# Binder design against 6-carboxy-5,6,7,8-tetrahydropterin synthase

The target is bacterial 6-carboxy-5,6,7,8-tetrahydropterin synthase.

Target sequence: MDIFRAFTFEAAHMLPEVPEGHKCRRLHGHSFRAEIHVTGPVDEKGWVMDFAEITQAWQPLHNVLDHHYLNEVEGLENPTSENIARWIWERLKPELPGLSKIALHETCEAGCIYEGE

Starting minibinder: NELDEEELEEFVEQHPIILAVLLFQIKKVKKLKKDGDDEEDYKKARKEIKEMIKDQIKEIKEVIKILKRRGNKEQVSRLTRRLSSYEKVLKEL

Co-folded model of the target and the binder:
Amino acid sequence: MDIFRAFTFEAAHMLPEVPEGHKCRRLHGHSFRAEIHVTGPVDEKGWVMDFAEITQAWQPLHNVLDHHYLNEVEGLENPTSENIARWIWERLKPELPGLSKIALHETCEAGCIYEGE
Amino acid sequence: NELDEEELEEFVEQHPIILAVLLFQIKKVKKLKKDGDDEEDYKKARKEIKEMIKDQIKEIKEVIKILKRRGNKEQVSRLTRRLSSYEKVLKEL
Repeated sequence: MDIFRAFTFEAAHMLPEVPEGHKCRRLHGHSFRAEIHVTGPVDEKGWVMDFAEITQAWQPLHNVLDHHYLNEVEGLENPTSENIARWIWERLKPELPGLSKIALHETCEAGCIYEGE
Repeated sequence: NELDEEELEEFVEQHPIILAVLLFQIKKVKKLKKDGDDEEDYKKARKEIKEMIKDQIKEIKEVIKILKRRGNKEQVSRLTRRLSSYEKVLKEL
């Protein structure tokens, strides 16, 4: 059984590895949406896990990401959608062993799905 | 390398978020001064934020020229309000 919670954060970033003159070299601001998926058996209470545990695991990441210039966050010096999703996974997986998927949206129409290595 | 119509719309829509991020960064820099942290760290952080704000002002002015040529009065008005906000913030730094 797969459950998830969605979180939003607002951040700015630029992509330093794209060619000079590329639009992504400019500072961009997005309302990101992150879906944090956890998989596991349904227990005798009818739960995979308490949703509050997902929120608690997310909170330290929220504090580092929200309203930040992501390029200054350790490990996000090249903050593509793919690298942000991987950065989130690496920090959540130890706290949420059942972590199965990160779905990260930079816009309503564009995003990254990461399921681990 | 002139932005197309979709890129112009995206540019305009991003600025409320960019400004909110930069205001948050300014708050962090003011906290460095208030807490009596290293004077060189404060000066460096303040200079970096000033340059980011100046870069946004420069880009907005370029895009306003494009929008004016295209007759997009609504988006000119929106960016002009954002430009004023950035200029005010820069003066207060």

All structures and binding effects described here come from computation, not from experiment.

## Round 1: E59K

E59K is predicted to bind far worse than the starting design. The binder's E59, on its second helix, rests against the target's R26, whereas the lysine variant has no reliable bound pose. Replacing a negative charge with a positive one beside an arginine probably turns attraction into repulsion.

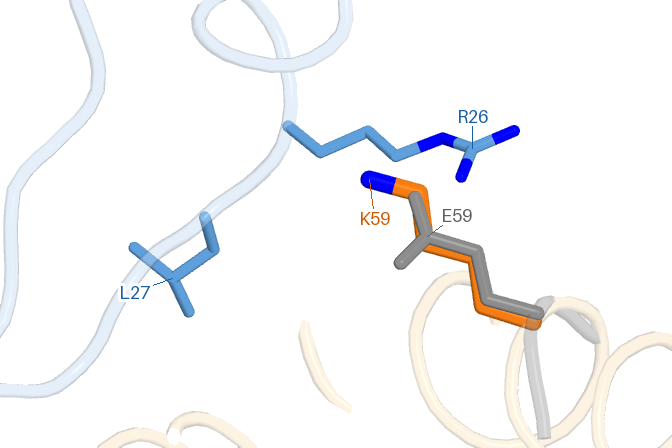
E59K laid onto the earlier pose near target R26 and L27, with the old side chain gray, the new one orange and target residues blue. Only one of the repeated predictions is pictured each time, with dashes for its possible hydrogen bonds; some don't hold up in repeat predictions, and the text doesn't count them.

## Round 2: Q14N+I17V

Q14N+I17V is predicted to be harmful. On the binder's first helix, Q14 touches target H28 and hydrogen-bonds to the backbone of G29, while I17 lies against target E10, G29 and H30. The variant cannot be placed with confidence. Each swap removes a carbon, so either side chain may fall short of its partners.

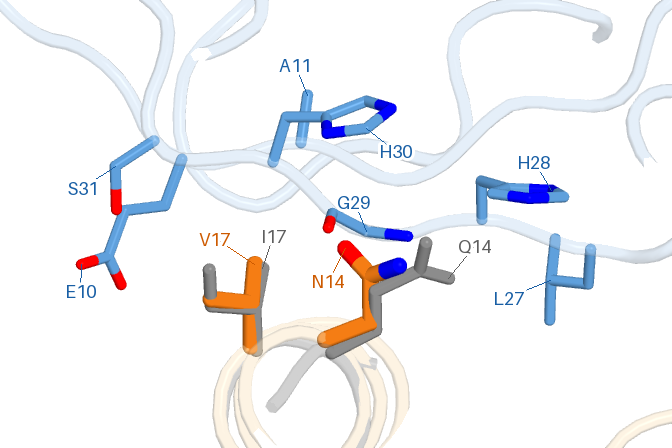
Q14N and I17V beside target E10, A11 and L27 through S31.

## Round 3: I18L+V21S

For I18L+V21S, the predicted effect is strongly negative. Binder I18 sits against target L27 and H28, and V21 nestles among target A11, A12, H67, H68 and Y69. No dependable pose remains. Leucine changes the branching and serine gives up nonpolar surface, so either could spoil a close fit.

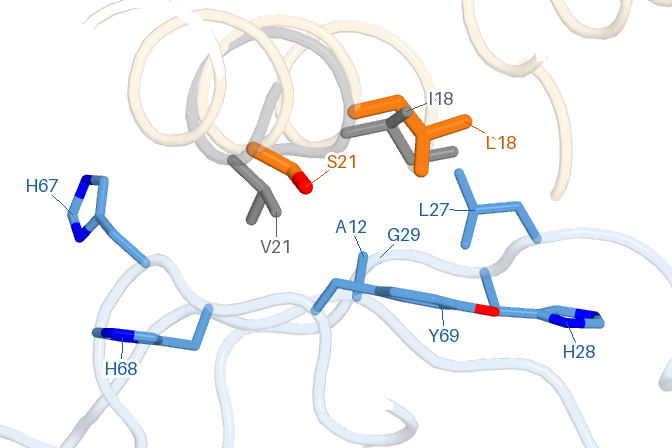
I18L and V21S laid onto the earlier pose, with target A12, L27 through G29 and H67 through Y69.

## Round 4: I17F+M52F

I17F+M52F is predicted to bind much worse. The swaps alter I17, by the target's G29 and H30, and M52, which reaches from the second helix to target L27 and Y69. How this variant would dock is uncertain. A rigid aromatic ring may be too bulky at one or both sites.

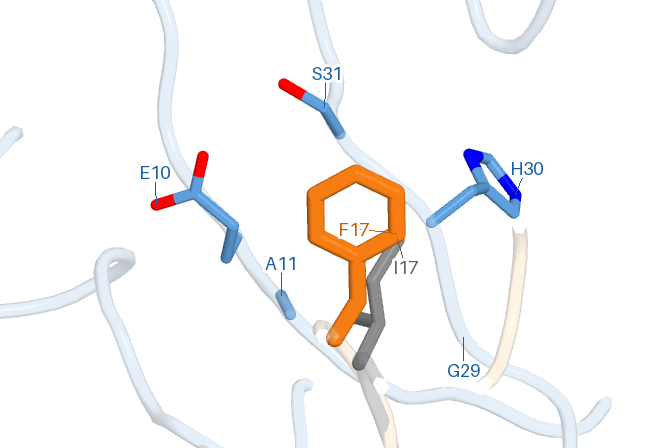
I17F beside target E10, A11, G29, H30 and S31.

## Round 5: V21K+F24T

V21K+F24T is predicted to be very harmful. Binder V21 and F24, about a helical turn apart, both contact target H67 and H68, and without them no convincing pose emerges. Burying a long, charged lysine in valine's space is plausibly costly, though threonine's share cannot be separated.

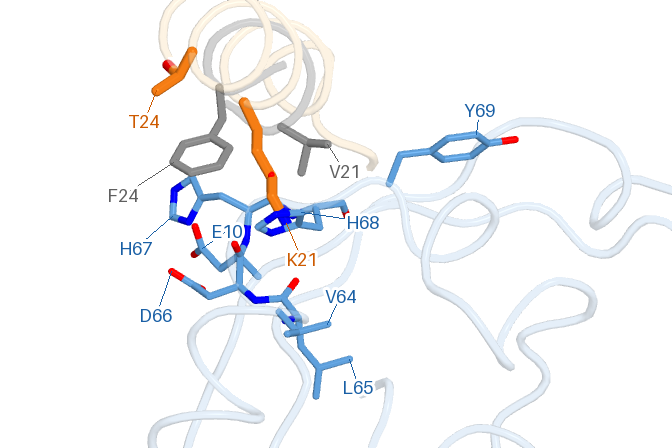
V21K and F24T laid onto the earlier pose, with target E10 and V64 through Y69.

## Round 6: A20G+F24G

The predicted effect of A20G+F24G is negative. Binder position 20 only grazes target H67, before and after. G24 gives up the ring's contact with target H67 and H68 and offers nothing in its place. Glycines also tend to destabilize a helix, which may add to the cost.

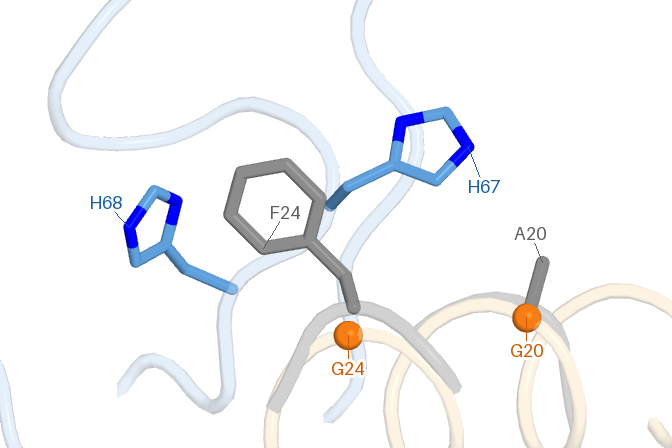
A20G and F24G opposite target H67 and H68.

## Round 7: Q14T+E59Q

With Q14T+E59Q, binding is predicted to be far worse, and the pose becomes unreliable. Threonine is shorter than Q14 and branches near the backbone, which could disturb the hydrogen bond to target G29. Glutamine keeps the shape of E59 but removes its charge beside target R26. Either change could be responsible.

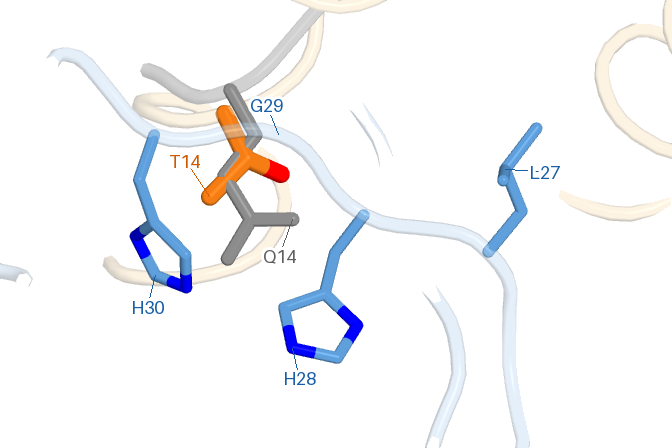
Q14T beside target L27, H28, G29 and H30.

## Round 8: V21N

V21N alone is predicted to be severely harmful. Valine's snug contact with the target's A11, A12 and H67 through Y69 gives way to no trustworthy pose. Asparagine is similar in size but polar. Together with the serine and lysine variants, this suggests that the site needs a nonpolar side chain.

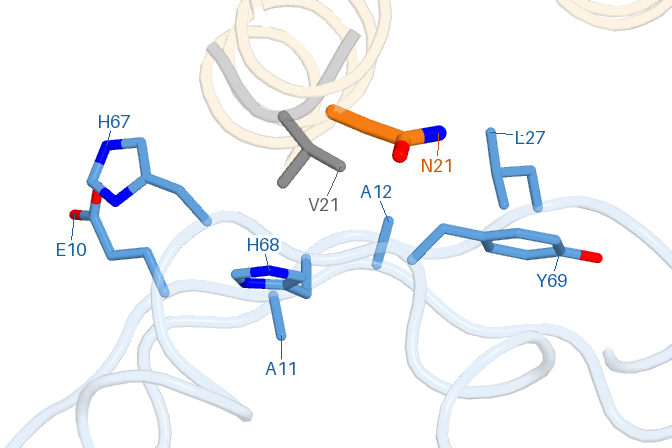
V21N laid onto the earlier pose, with target E10 through A12, L27 and H67 through Y69.

## Round 9: I17F+F24L

I17F+F24L is predicted to bind far worse. I17F again brings a ring toward target G29 and H30, while F24L removes the ring facing target H67 and H68. The pose is unresolved. Both variants containing I17F fare badly, which hints at crowding, but neither tests that swap alone.

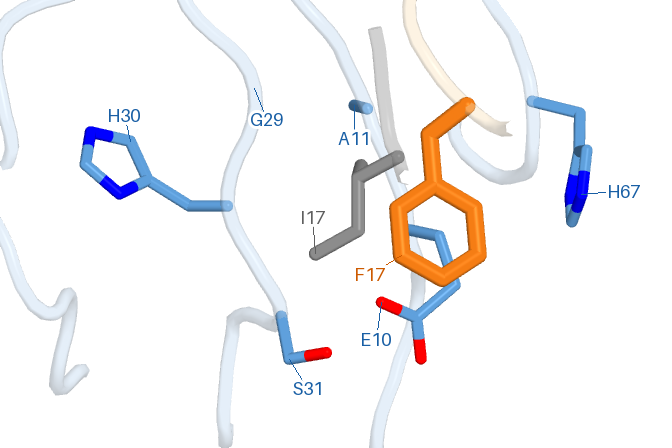
I17F with target E10, A11, G29 through S31 and H67.

## Round 10: A20N+K28T

A20N+K28T has a negative predicted effect. Binder N20 brushes target E10 as well as H67, while T28 loses the lysine's faint contact with target H68. Such small contact changes do not explain the result well. Both new residues are poorer helix formers, which may matter.

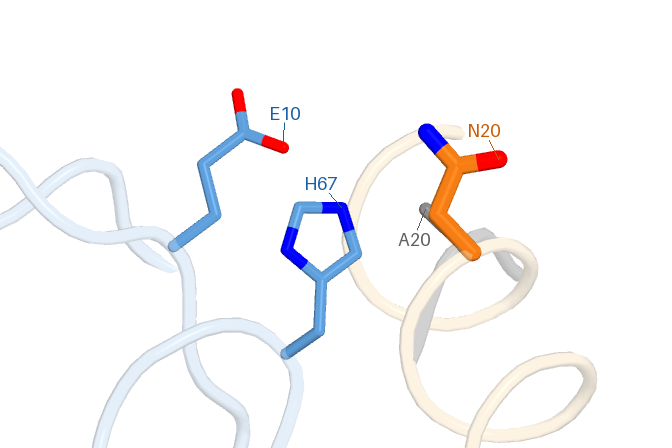
A20N beside target E10 and H67.

## Round 11: Q14Y+I18K

The prediction for Q14Y+I18K is much worse binding. Q14 and I18 both lie against the target's L27 to G29 stretch, and the variant finds no credible pose. Tyrosine may crowd the backbone that Q14 bonds to, and lysine puts a charge where isoleucine meets nonpolar L27.

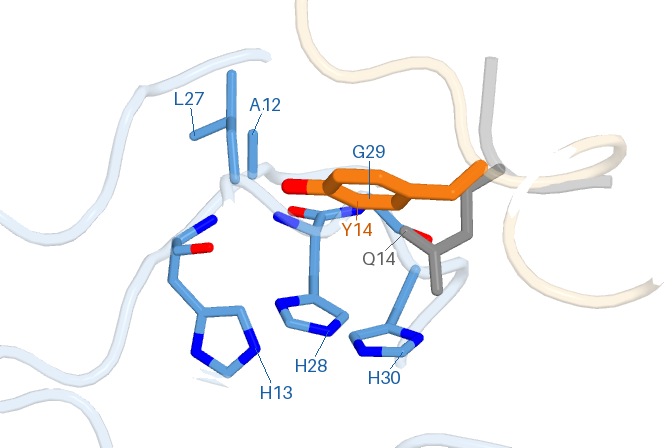
Q14Y laid onto the earlier pose, with target A12, H13 and L27 through H30.

## Round 12: Q14N

Q14N by itself is predicted to be harmful. N14 still touches target H28 but loses the hydrogen bond to G29. Farther along, binder V21 loses contact with target Y69, and Q25 loses its hydrogen bond to target E72. The bond to G29 may therefore help seat the whole helix. The starting design remains the running best.

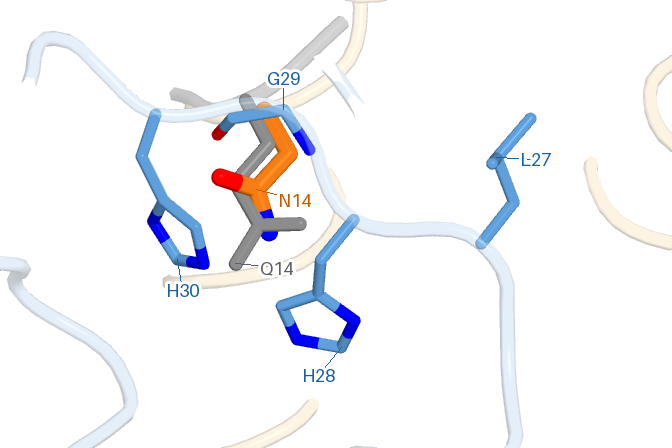
Q14N beside target L27 through H30.

## Round 13: F24N

F24N is predicted to bind better. Where phenylalanine leaned on target H67 and H68, asparagine hydrogen-bonds to the backbone of H67. A well-placed polar bond seems to suit this spot better than a ring does. Elsewhere, binder Q25 meets target Y69, K28 forms a salt bridge with target E72, and E48 no longer sits near that same negative charge. Binder E6 does approach the like-charged target E109. This variant becomes the running best.

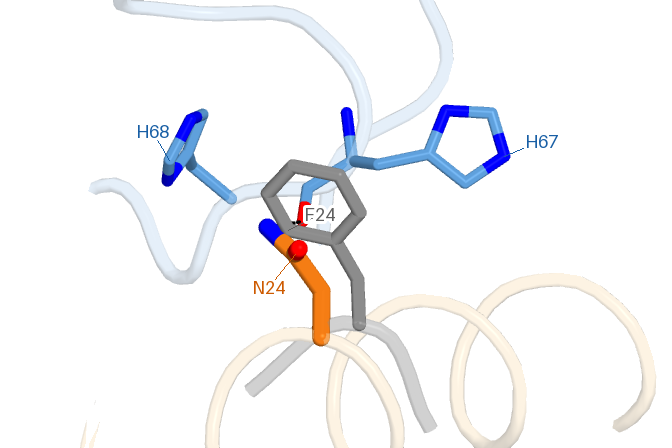
F24N beside target H67 and H68.

## Round 14: Q25M+K44R

Added to F24N, Q25M+K44R is predicted to be helpful. M25 keeps glutamine's contact with target Y69 but drops its hydrogen bond to E72. Binder position 44, on the second helix, has no lasting target contact with either residue. The binder also loses K28's salt bridge to target E72 and Q56's contact with target L27.

These losses do not explain a gain. Methionine may suit the tyrosine ring better, but neither swap is tested alone. Both join the running best.

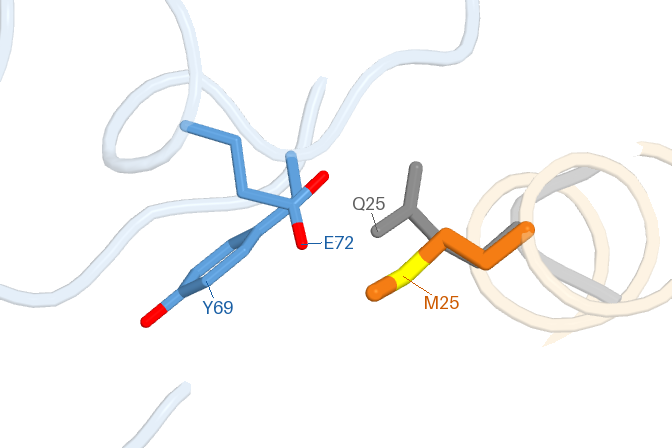
Q25M beside target Y69 and E72.

## Round 15: Q14S+P16R

The predicted effect of Q14S+P16R is positive. S14 gives up glutamine's packing against target H28 and G29 but keeps the hydrogen bond to the G29 backbone, unlike N14. That bond, more than side-chain length, may be what counts. Binder P16 makes no persistent target contact, whereas R16 forms a salt bridge with target E10.

Binder Q56 also returns to target L27, although E7 loses its salt bridge to target K23 and E13 comes near the like-charged target E10. The credit cannot be divided between the swaps, and both are carried forward.

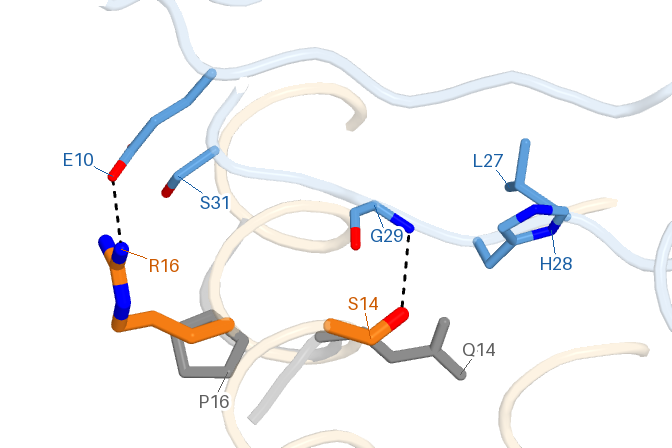
Q14S and P16R with target E10, L27 through G29 and S31.

## Round 16: E59L+K65R

E59L+K65R is predicted to bind worse than the running best. By now, binder E59 both rests on target R26 and forms a salt bridge with it. L59 hardly reaches that arginine, and Q56 again loses target L27. Binder position 65 has no regular target contact before or after. The lost charge pair is the likelier cause, consistent with the E59K and E59Q variants. Neither swap is kept.

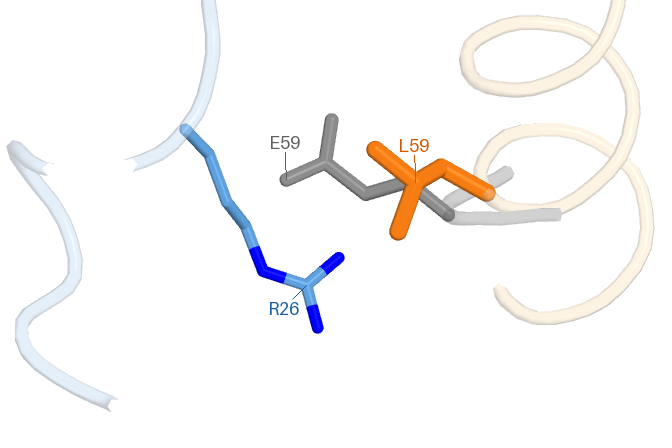
E59L beside target R26.

## The resulting design

The overall best comes from round 15 and carries Q14S+P16R+F24N+Q25M+K44R. It is predicted to bind far better than the start, with a confidently modelled interface.

Final sequence: NELDEEELEEFVESHRIILAVLLNMIKKVKKLKKDGDDEEDYKRARKEIKEMIKDQIKEIKEVIKILKRRGNKEQVSRLTRRLSSYEKVLKEL

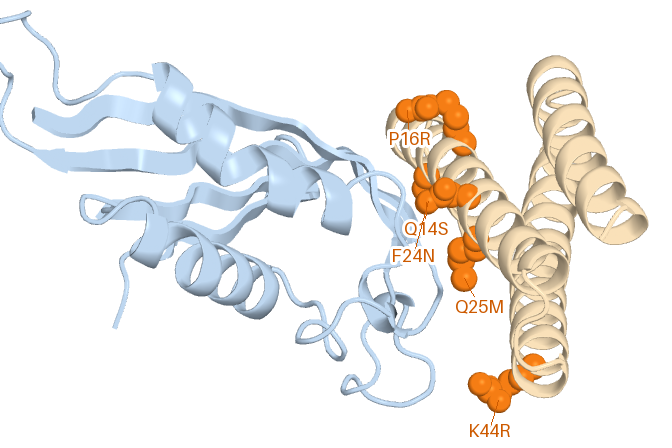
The final complex, with the target pale blue, the binder pale orange and side chains that differ from the start as orange spheres.

## What this target wants

The predictions favor a compact, nonpolar core on the binder's first helix. V21 fits among target A11, A12 and H67 through Y69, and has the clearest support. I17 lies by target G29 and H30, and I18 by target L27 and H28. M25 and the second helix's M52 extend this surface over target Y69. Support for these other core residues comes only from paired swaps.

Around the core, the predictions favor small polar side chains that bond to the target's backbone: serine at binder position 14 for G29, and asparagine at 24 for H67. They also favor complementary charges, with binder R16 facing target E10 and binder E59 facing target R26. Binder K28 adds a hydrogen bond to target H68 in the final model.

The predictions argue against polar or charged residues at binder position 21, losing the backbone bond at 14, and removing or reversing the negative charge at 59. More tentatively, they discourage aromatic rings at 14, 17 and 52, lysine at 18, and glycines at 20 and 24.